# Fitting a nanobody to a bacterial DUF771 domain-containing protein

This site on a bacterial DUF771 domain-containing protein posed a problem of mixed chemistry. Its helices set hydrophobic side chains among acidic ones and a lysine, while neighbouring loops exposed backbone groups. A binder had to cover the greasy parts without stranding polar groups. All structures and binding outcomes here were computed, and none came from an experiment.

Target: MSQTIEINTPLQILIPSHLKVVEIEEYESLKKKDLMGKTWTMENLKDQLKTTDEDWIKEKILYPNRDILDVRNGGFVRYSKGKGNPWKFNALEMAKYLQDNWADIMSD

Starting nanobody: QVQLQESGGGLVQAGGSLRLSCAASRSILGSFDMNWYRQPPGMQRELVATITSEGIINYADSVKGRFTISRDRARNTVYLQMNSLKPEDTGVYYCNAVFKFVTRPDGLDYWGQGTQVTVSS

Numbering runs sequentially along each chain, not by an antibody scheme. Every substitution was in the nanobody, and each step was compared with the parent, the best design up to that point.

## Step 1: G30P and V102L

G30 in CDR1 grazed target D100. V102 in CDR3 lay against target L92, E93 and K96, with a backbone hydrogen bond to E93. Predicted binding was essentially unchanged, and the parent stayed. L102 kept the same partners and P30 only skimmed target D100, N101 and D104, so neither appeared to add much.

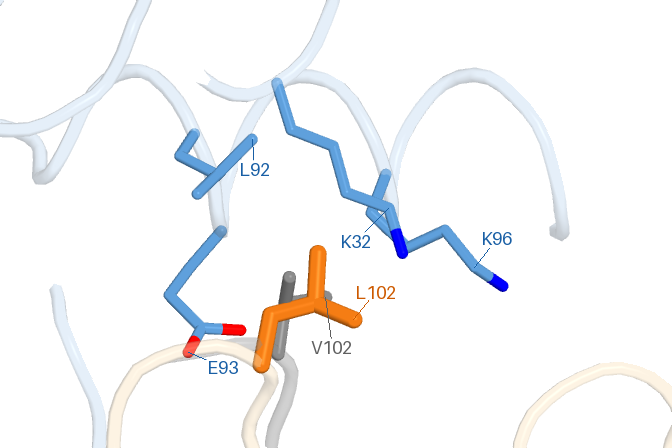
V102L beside target L92, E93 and K96, with the old side chain gray, the new one orange and target residues blue. These views use one predicted model apiece and draw its polar contacts as dashes; a bond that most other predictions lack is treated as absent in the text.

## Step 2: V102E and D109E

V102, seated on target L92, E93 and K96, was replaced along with CDR3's D109, which had no stable contact. The pair was predicted to impair binding severely and was dropped. No reliable complex emerged. A carboxylate at 102, between a leucine and another glutamate, was a plausible cause.

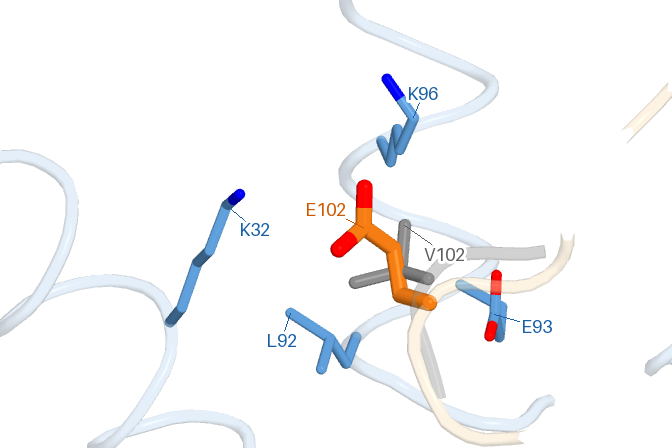
V102E with target K32, L92, E93 and K96.

## Step 3: F101K and R104Y

In CDR3, F101 rested on target G75, F76 and E93, and R104 hydrogen-bonded to the backbone of target G74. Predicted binding fell sharply, so the parent remained. The variant could not be placed with confidence. Losing the ring against F76, the arginine's backbone bond, or both could have been responsible.

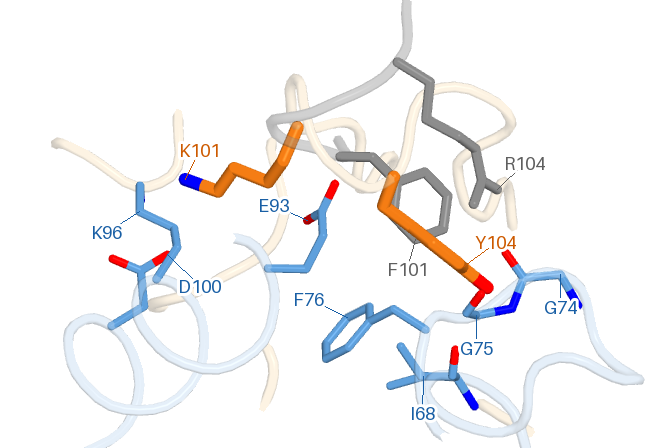
F101K and R104Y laid onto the parent's pose, near target G74, G75, F76 and E93.

## Step 4: S27I, G30A and F101Y

S27 in CDR1 hydrogen-bonded to target D104, G30 brushed target D100, and F101 covered target G75, F76 and E93. These changes were predicted to impair binding greatly and were discarded. The binding mode became uncertain. Isoleucine could not reproduce serine's hydrogen bond, and tyrosine's hydroxyl may have fitted poorly.

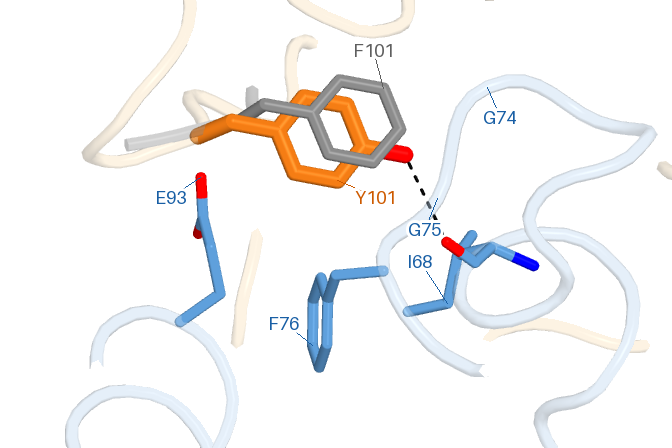
F101Y with target I68, G75, F76 and E93.

## Step 5: G30F and S53K

G30 offered only a glancing touch on target D100, and S53 in CDR2 had no consistent partner. The pair was predicted to improve binding and became the parent. F30 now lay against target N101 and D104, while K53 reached target D100. The ring probably covered unused helix surface and the lysine suited its acidic surroundings, although their contributions were not separated.

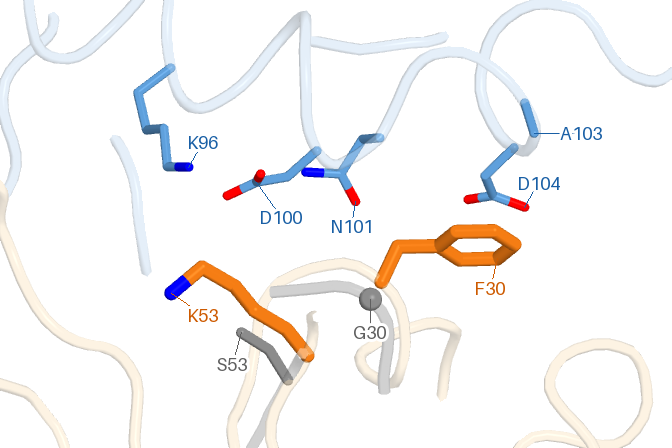
G30F and S53K with target K96, D100, N101 and D104.

## Step 6: F99M and D109E

F99 in CDR3 spanned target I68, F76 and Y97, whereas D109 made no lasting contact. This combination was predicted to impair binding and was set aside. M99 retained only F76, E109 found no partner, and binder F101 left target G75. Binder R26 and S31 gained hydrogen bonds, but thinner hydrophobic coverage may have outweighed them in this background.

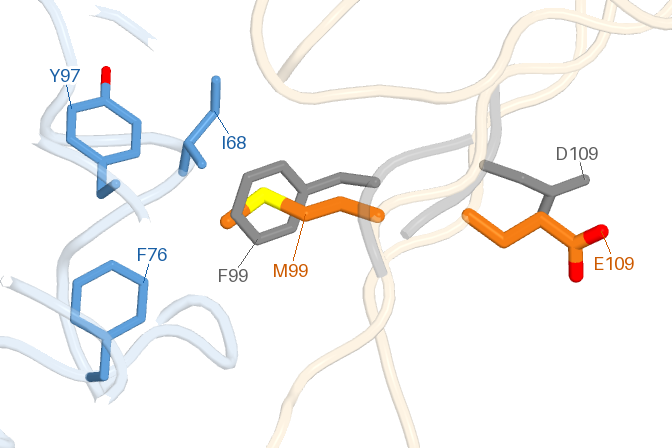
F99M and D109E with target I68, F76 and Y97.

## Step 7: R26Q, F99M and L108K

R26 in CDR1 formed a salt bridge with target D67, hydrogen-bonded to N65 and touched I68. F99 covered target I68, F76 and Y97, and CDR3's L108 leaned on I68. Together the substitutions were predicted to improve binding, and all were carried forward.

Q26 bonded to the backbone of target P64, and M99 sat on Y97. K108 kept the I68 contact while hydrogen-bonding to the backbones of target D67 and N73. Lysine's hydrocarbon stem and donor tip could serve both kinds of surface, perhaps offsetting the lost salt bridge, but no substitution was tested alone.

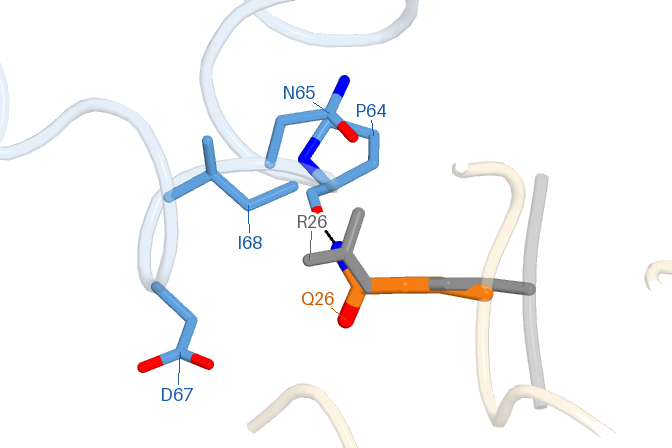
R26Q with target P64, N65, D67 and I68.

## Step 8: I28A and K108D

I28 in CDR1 just reached target I68, while K108 lay across I68 and bonded to the target's D67 and N73 backbone. A large predicted loss of binding left the parent in place. No dependable pose was found. Aspartate could not donate to backbone carbonyls and may have been repelled by D67, though trimming I28 could also have mattered.

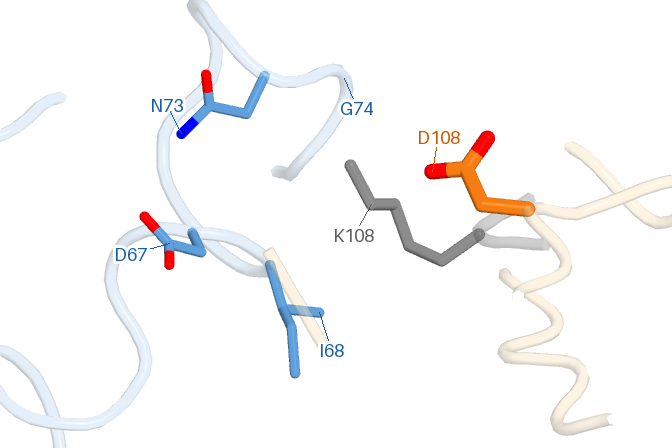
K108D with target D67, I68, N73 and G74.

## Step 9: F30H and K53N

F30 covered target N101 and D104, and K53 met target D100 while lying near the like-charged K96. The changes were predicted to impair binding markedly and were not kept. H30 and N53 made only faint contact, despite gains elsewhere by binder S31 and M99. The smaller side chains apparently could not maintain coverage of this helix.

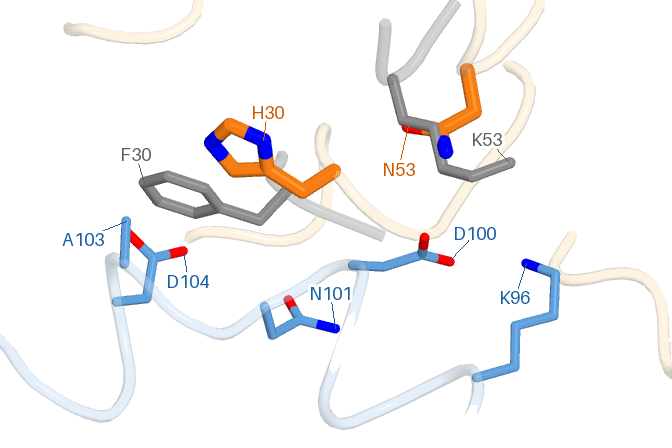
F30H and K53N with target K96, D100, N101 and D104.

## Step 10: S27V and V102I

S27 hydrogen-bonded to target D104. In this parent V102 contacted target K32, L92 and K96 and bonded through its backbone to E93. Binding was predicted to suffer heavily, and the parent stood. The complex could not be modelled reliably. Since leucine had been tolerated at 102, the missing serine hydroxyl was the likelier cause, though isoleucine's different branching was not ruled out.

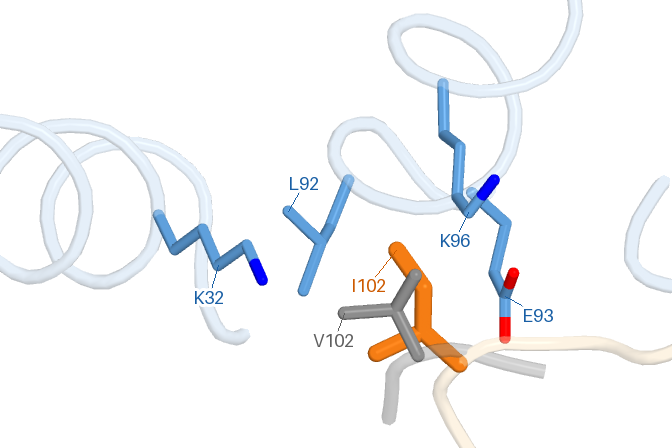
V102I with target K32, L92, E93 and K96.

## Step 11: I28L, F30I and F101Y

I28 skimmed target I68, F30 rested on target N101 and D104, and F101 on target G74, F76 and E93. This set was predicted to impair binding strongly and was abandoned. No convincing pose resulted. F101Y had also featured in step 4, suggesting little tolerance for its hydroxyl, but losing the ring at 30 was another candidate.

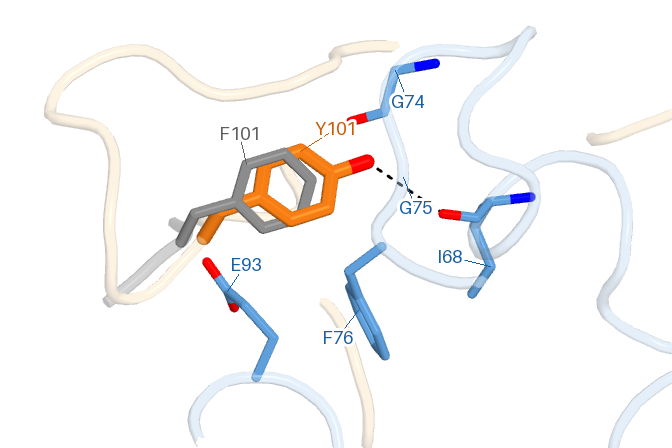
F101Y with target I68, G74, F76 and E93.

## Step 12: K108M and Y110W

K108 combined contact with target I68 and bonds to the D67 and N73 backbone. Y110 in CDR3 lightly touched target D67 and I68. Predicted binding dropped steeply, and neither change was retained. Both new residues met I68, and M108 also reached target G74, but lysine's hydrogen bonds vanished, as did binder R104's bond to target G75. Added hydrophobic contact seemed a poor exchange for those polar links.

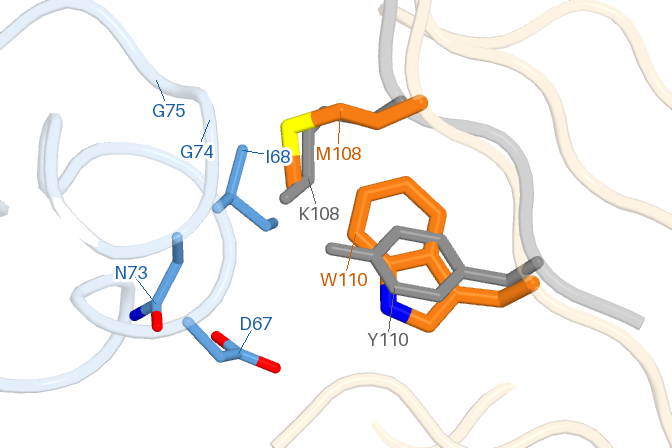
K108M and Y110W with target D67, I68, N73, G74 and G75.

## Step 13: Q26R and K53S

Q26 bonded to the backbone of target P64, and K53 lay against target D100, close to K96. Restoring the original residues was predicted to impair binding, so the parent was kept. R26 held P64 and regained the D67 salt bridge, while S53 lost touch with the target. This suggested that K53's contact was worth more than the recovered bridge.

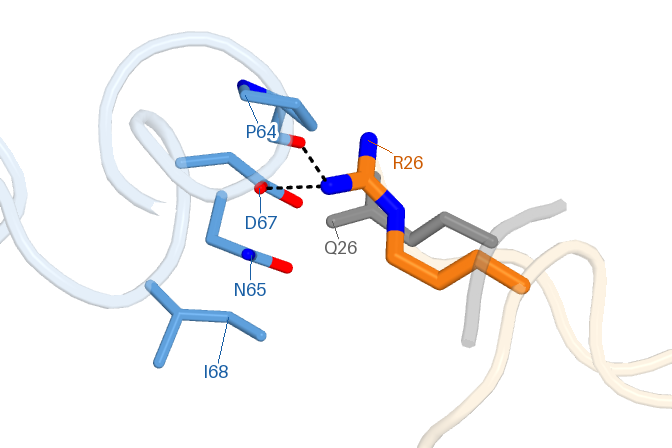
Q26R with target P64, N65, D67 and I68.

## Step 14: F101V and Y110H

F101 sat against target G74, F76 and E93, and Y110 grazed target D67 and I68. The pair was predicted to impair binding drastically and went no further. Without a trustworthy pose the cause remained open, but valine was probably too short to replace the ring against F76.

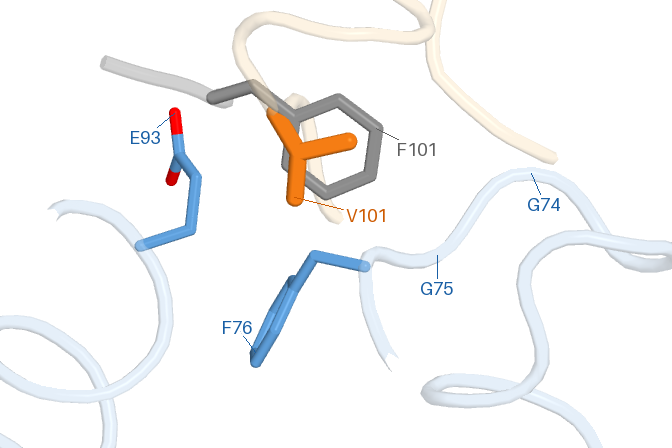
F101V with target G74, G75, F76 and E93.

## Step 15: Q26R, F30G and K108L

Q26 bonded to target P64, F30 covered target N101 and D104, and K108 engaged target D67, I68 and N73. These reversions brought a major predicted loss of binding and were rejected. R26 bridged to target D67, and binder R73 to target D104. However, G30 hardly reached the helix, L108 met target I68 and G74 without hydrogen bonds, and binder V2 lost D67 and I68. The added salt bridges apparently could not compensate.

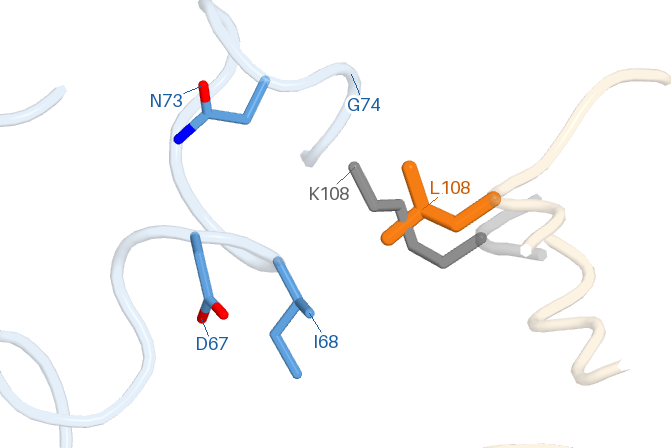
K108L with target D67, I68, N73 and G74.

## Step 16: S31T and T103F

S31 in CDR1 brushed target Y97, D100 and N101. T103 in CDR3 nestled against target M36, L92 and E93, bonding to E93 through both backbone and side chain. The variant was predicted to bind far more weakly and was discarded. Its placement was unresolved. Phenylalanine removed the hydroxyl that served E93 and may have been too bulky.

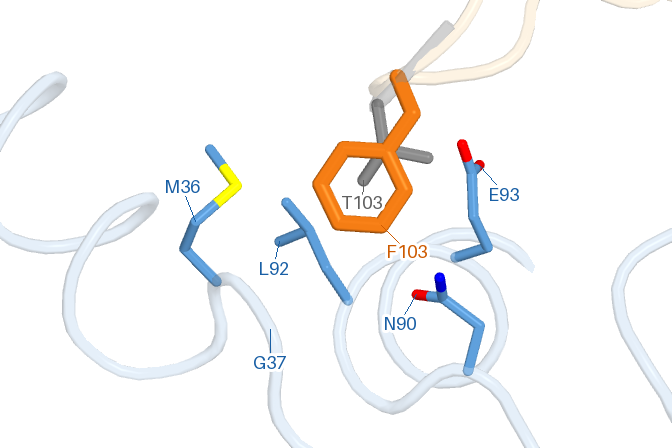
T103F with target M36, N90, L92 and E93.

## Step 17: G107S and D109E

Neither G107 nor D109 in CDR3 had a persistent target contact. The pair was predicted to improve binding and was adopted. The new residues also stayed clear of the target, while binder M99 gained target I68, V102 regained E93 and F101 left G74. Direct contacts did not explain the result, although a subtle reshaping of CDR3 might have.

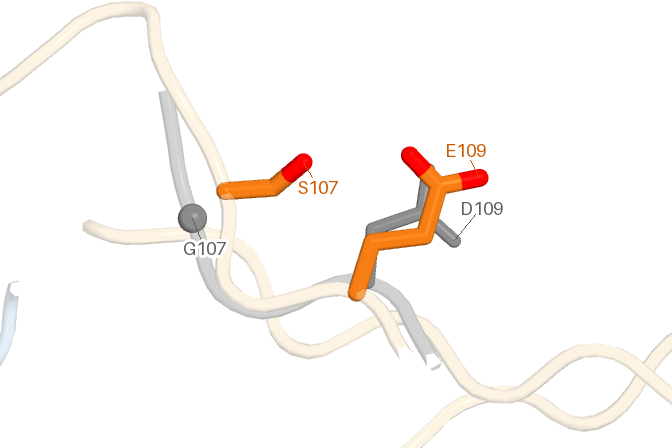
G107S and D109E, with no target residue close enough to draw.

## The resulting design

The best design carried R26Q, G30F, S53K, F99M, G107S, L108K and D109E. It was predicted to bind far better than the start, with a confidently modelled interface.

Final nanobody: QVQLQESGGGLVQAGGSLRLSCAASQSILFSFDMNWYRQPPGMQRELVATITKEGIINYADSVKGRFTISRDRARNTVYLQMNSLKPEDTGVYYCNAVMKFVTRPDSKEYWGQGTQVTVSS

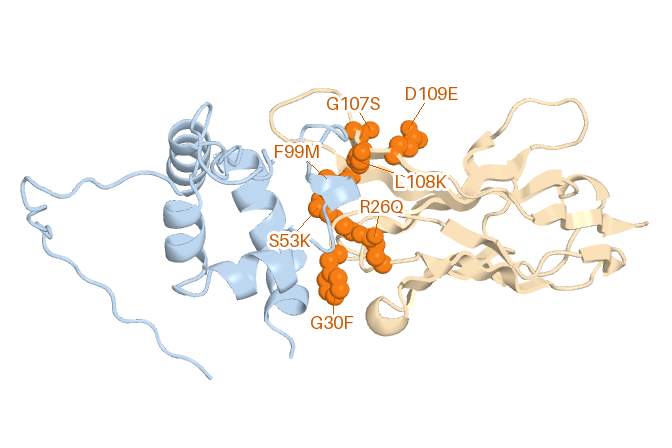
The whole complex, with the target pale blue, the binder pale orange and side chains that differ from the start as orange spheres.

## What this target wants from a binder

The predictions favored a CDR3 with phenylalanine at 101 against target F76, valine or leucine at 102 against L92, and threonine at 103 bonding to E93. Methionine at 99 covered target I68 and Y97, though it was favored only in some combinations. Target backbone groups suited long donors: arginine at 104 for G74 and G75, and lysine at 108 for D67 and N73.

Along the target's D100 to D104 stretch, the predictions preferred serine at binder position 27, phenylalanine at 30 and lysine at 53. Glutamine sufficed at 26, while binder V2 and F32 helped cover target I68.

Predicted binding suffered in variants that replaced F101, removed the hydroxyl at 27 or 103, put an acid at 102 or 108, or traded K108 for a purely hydrophobic residue. Because substitutions always came in groups, these preferences remained inferences.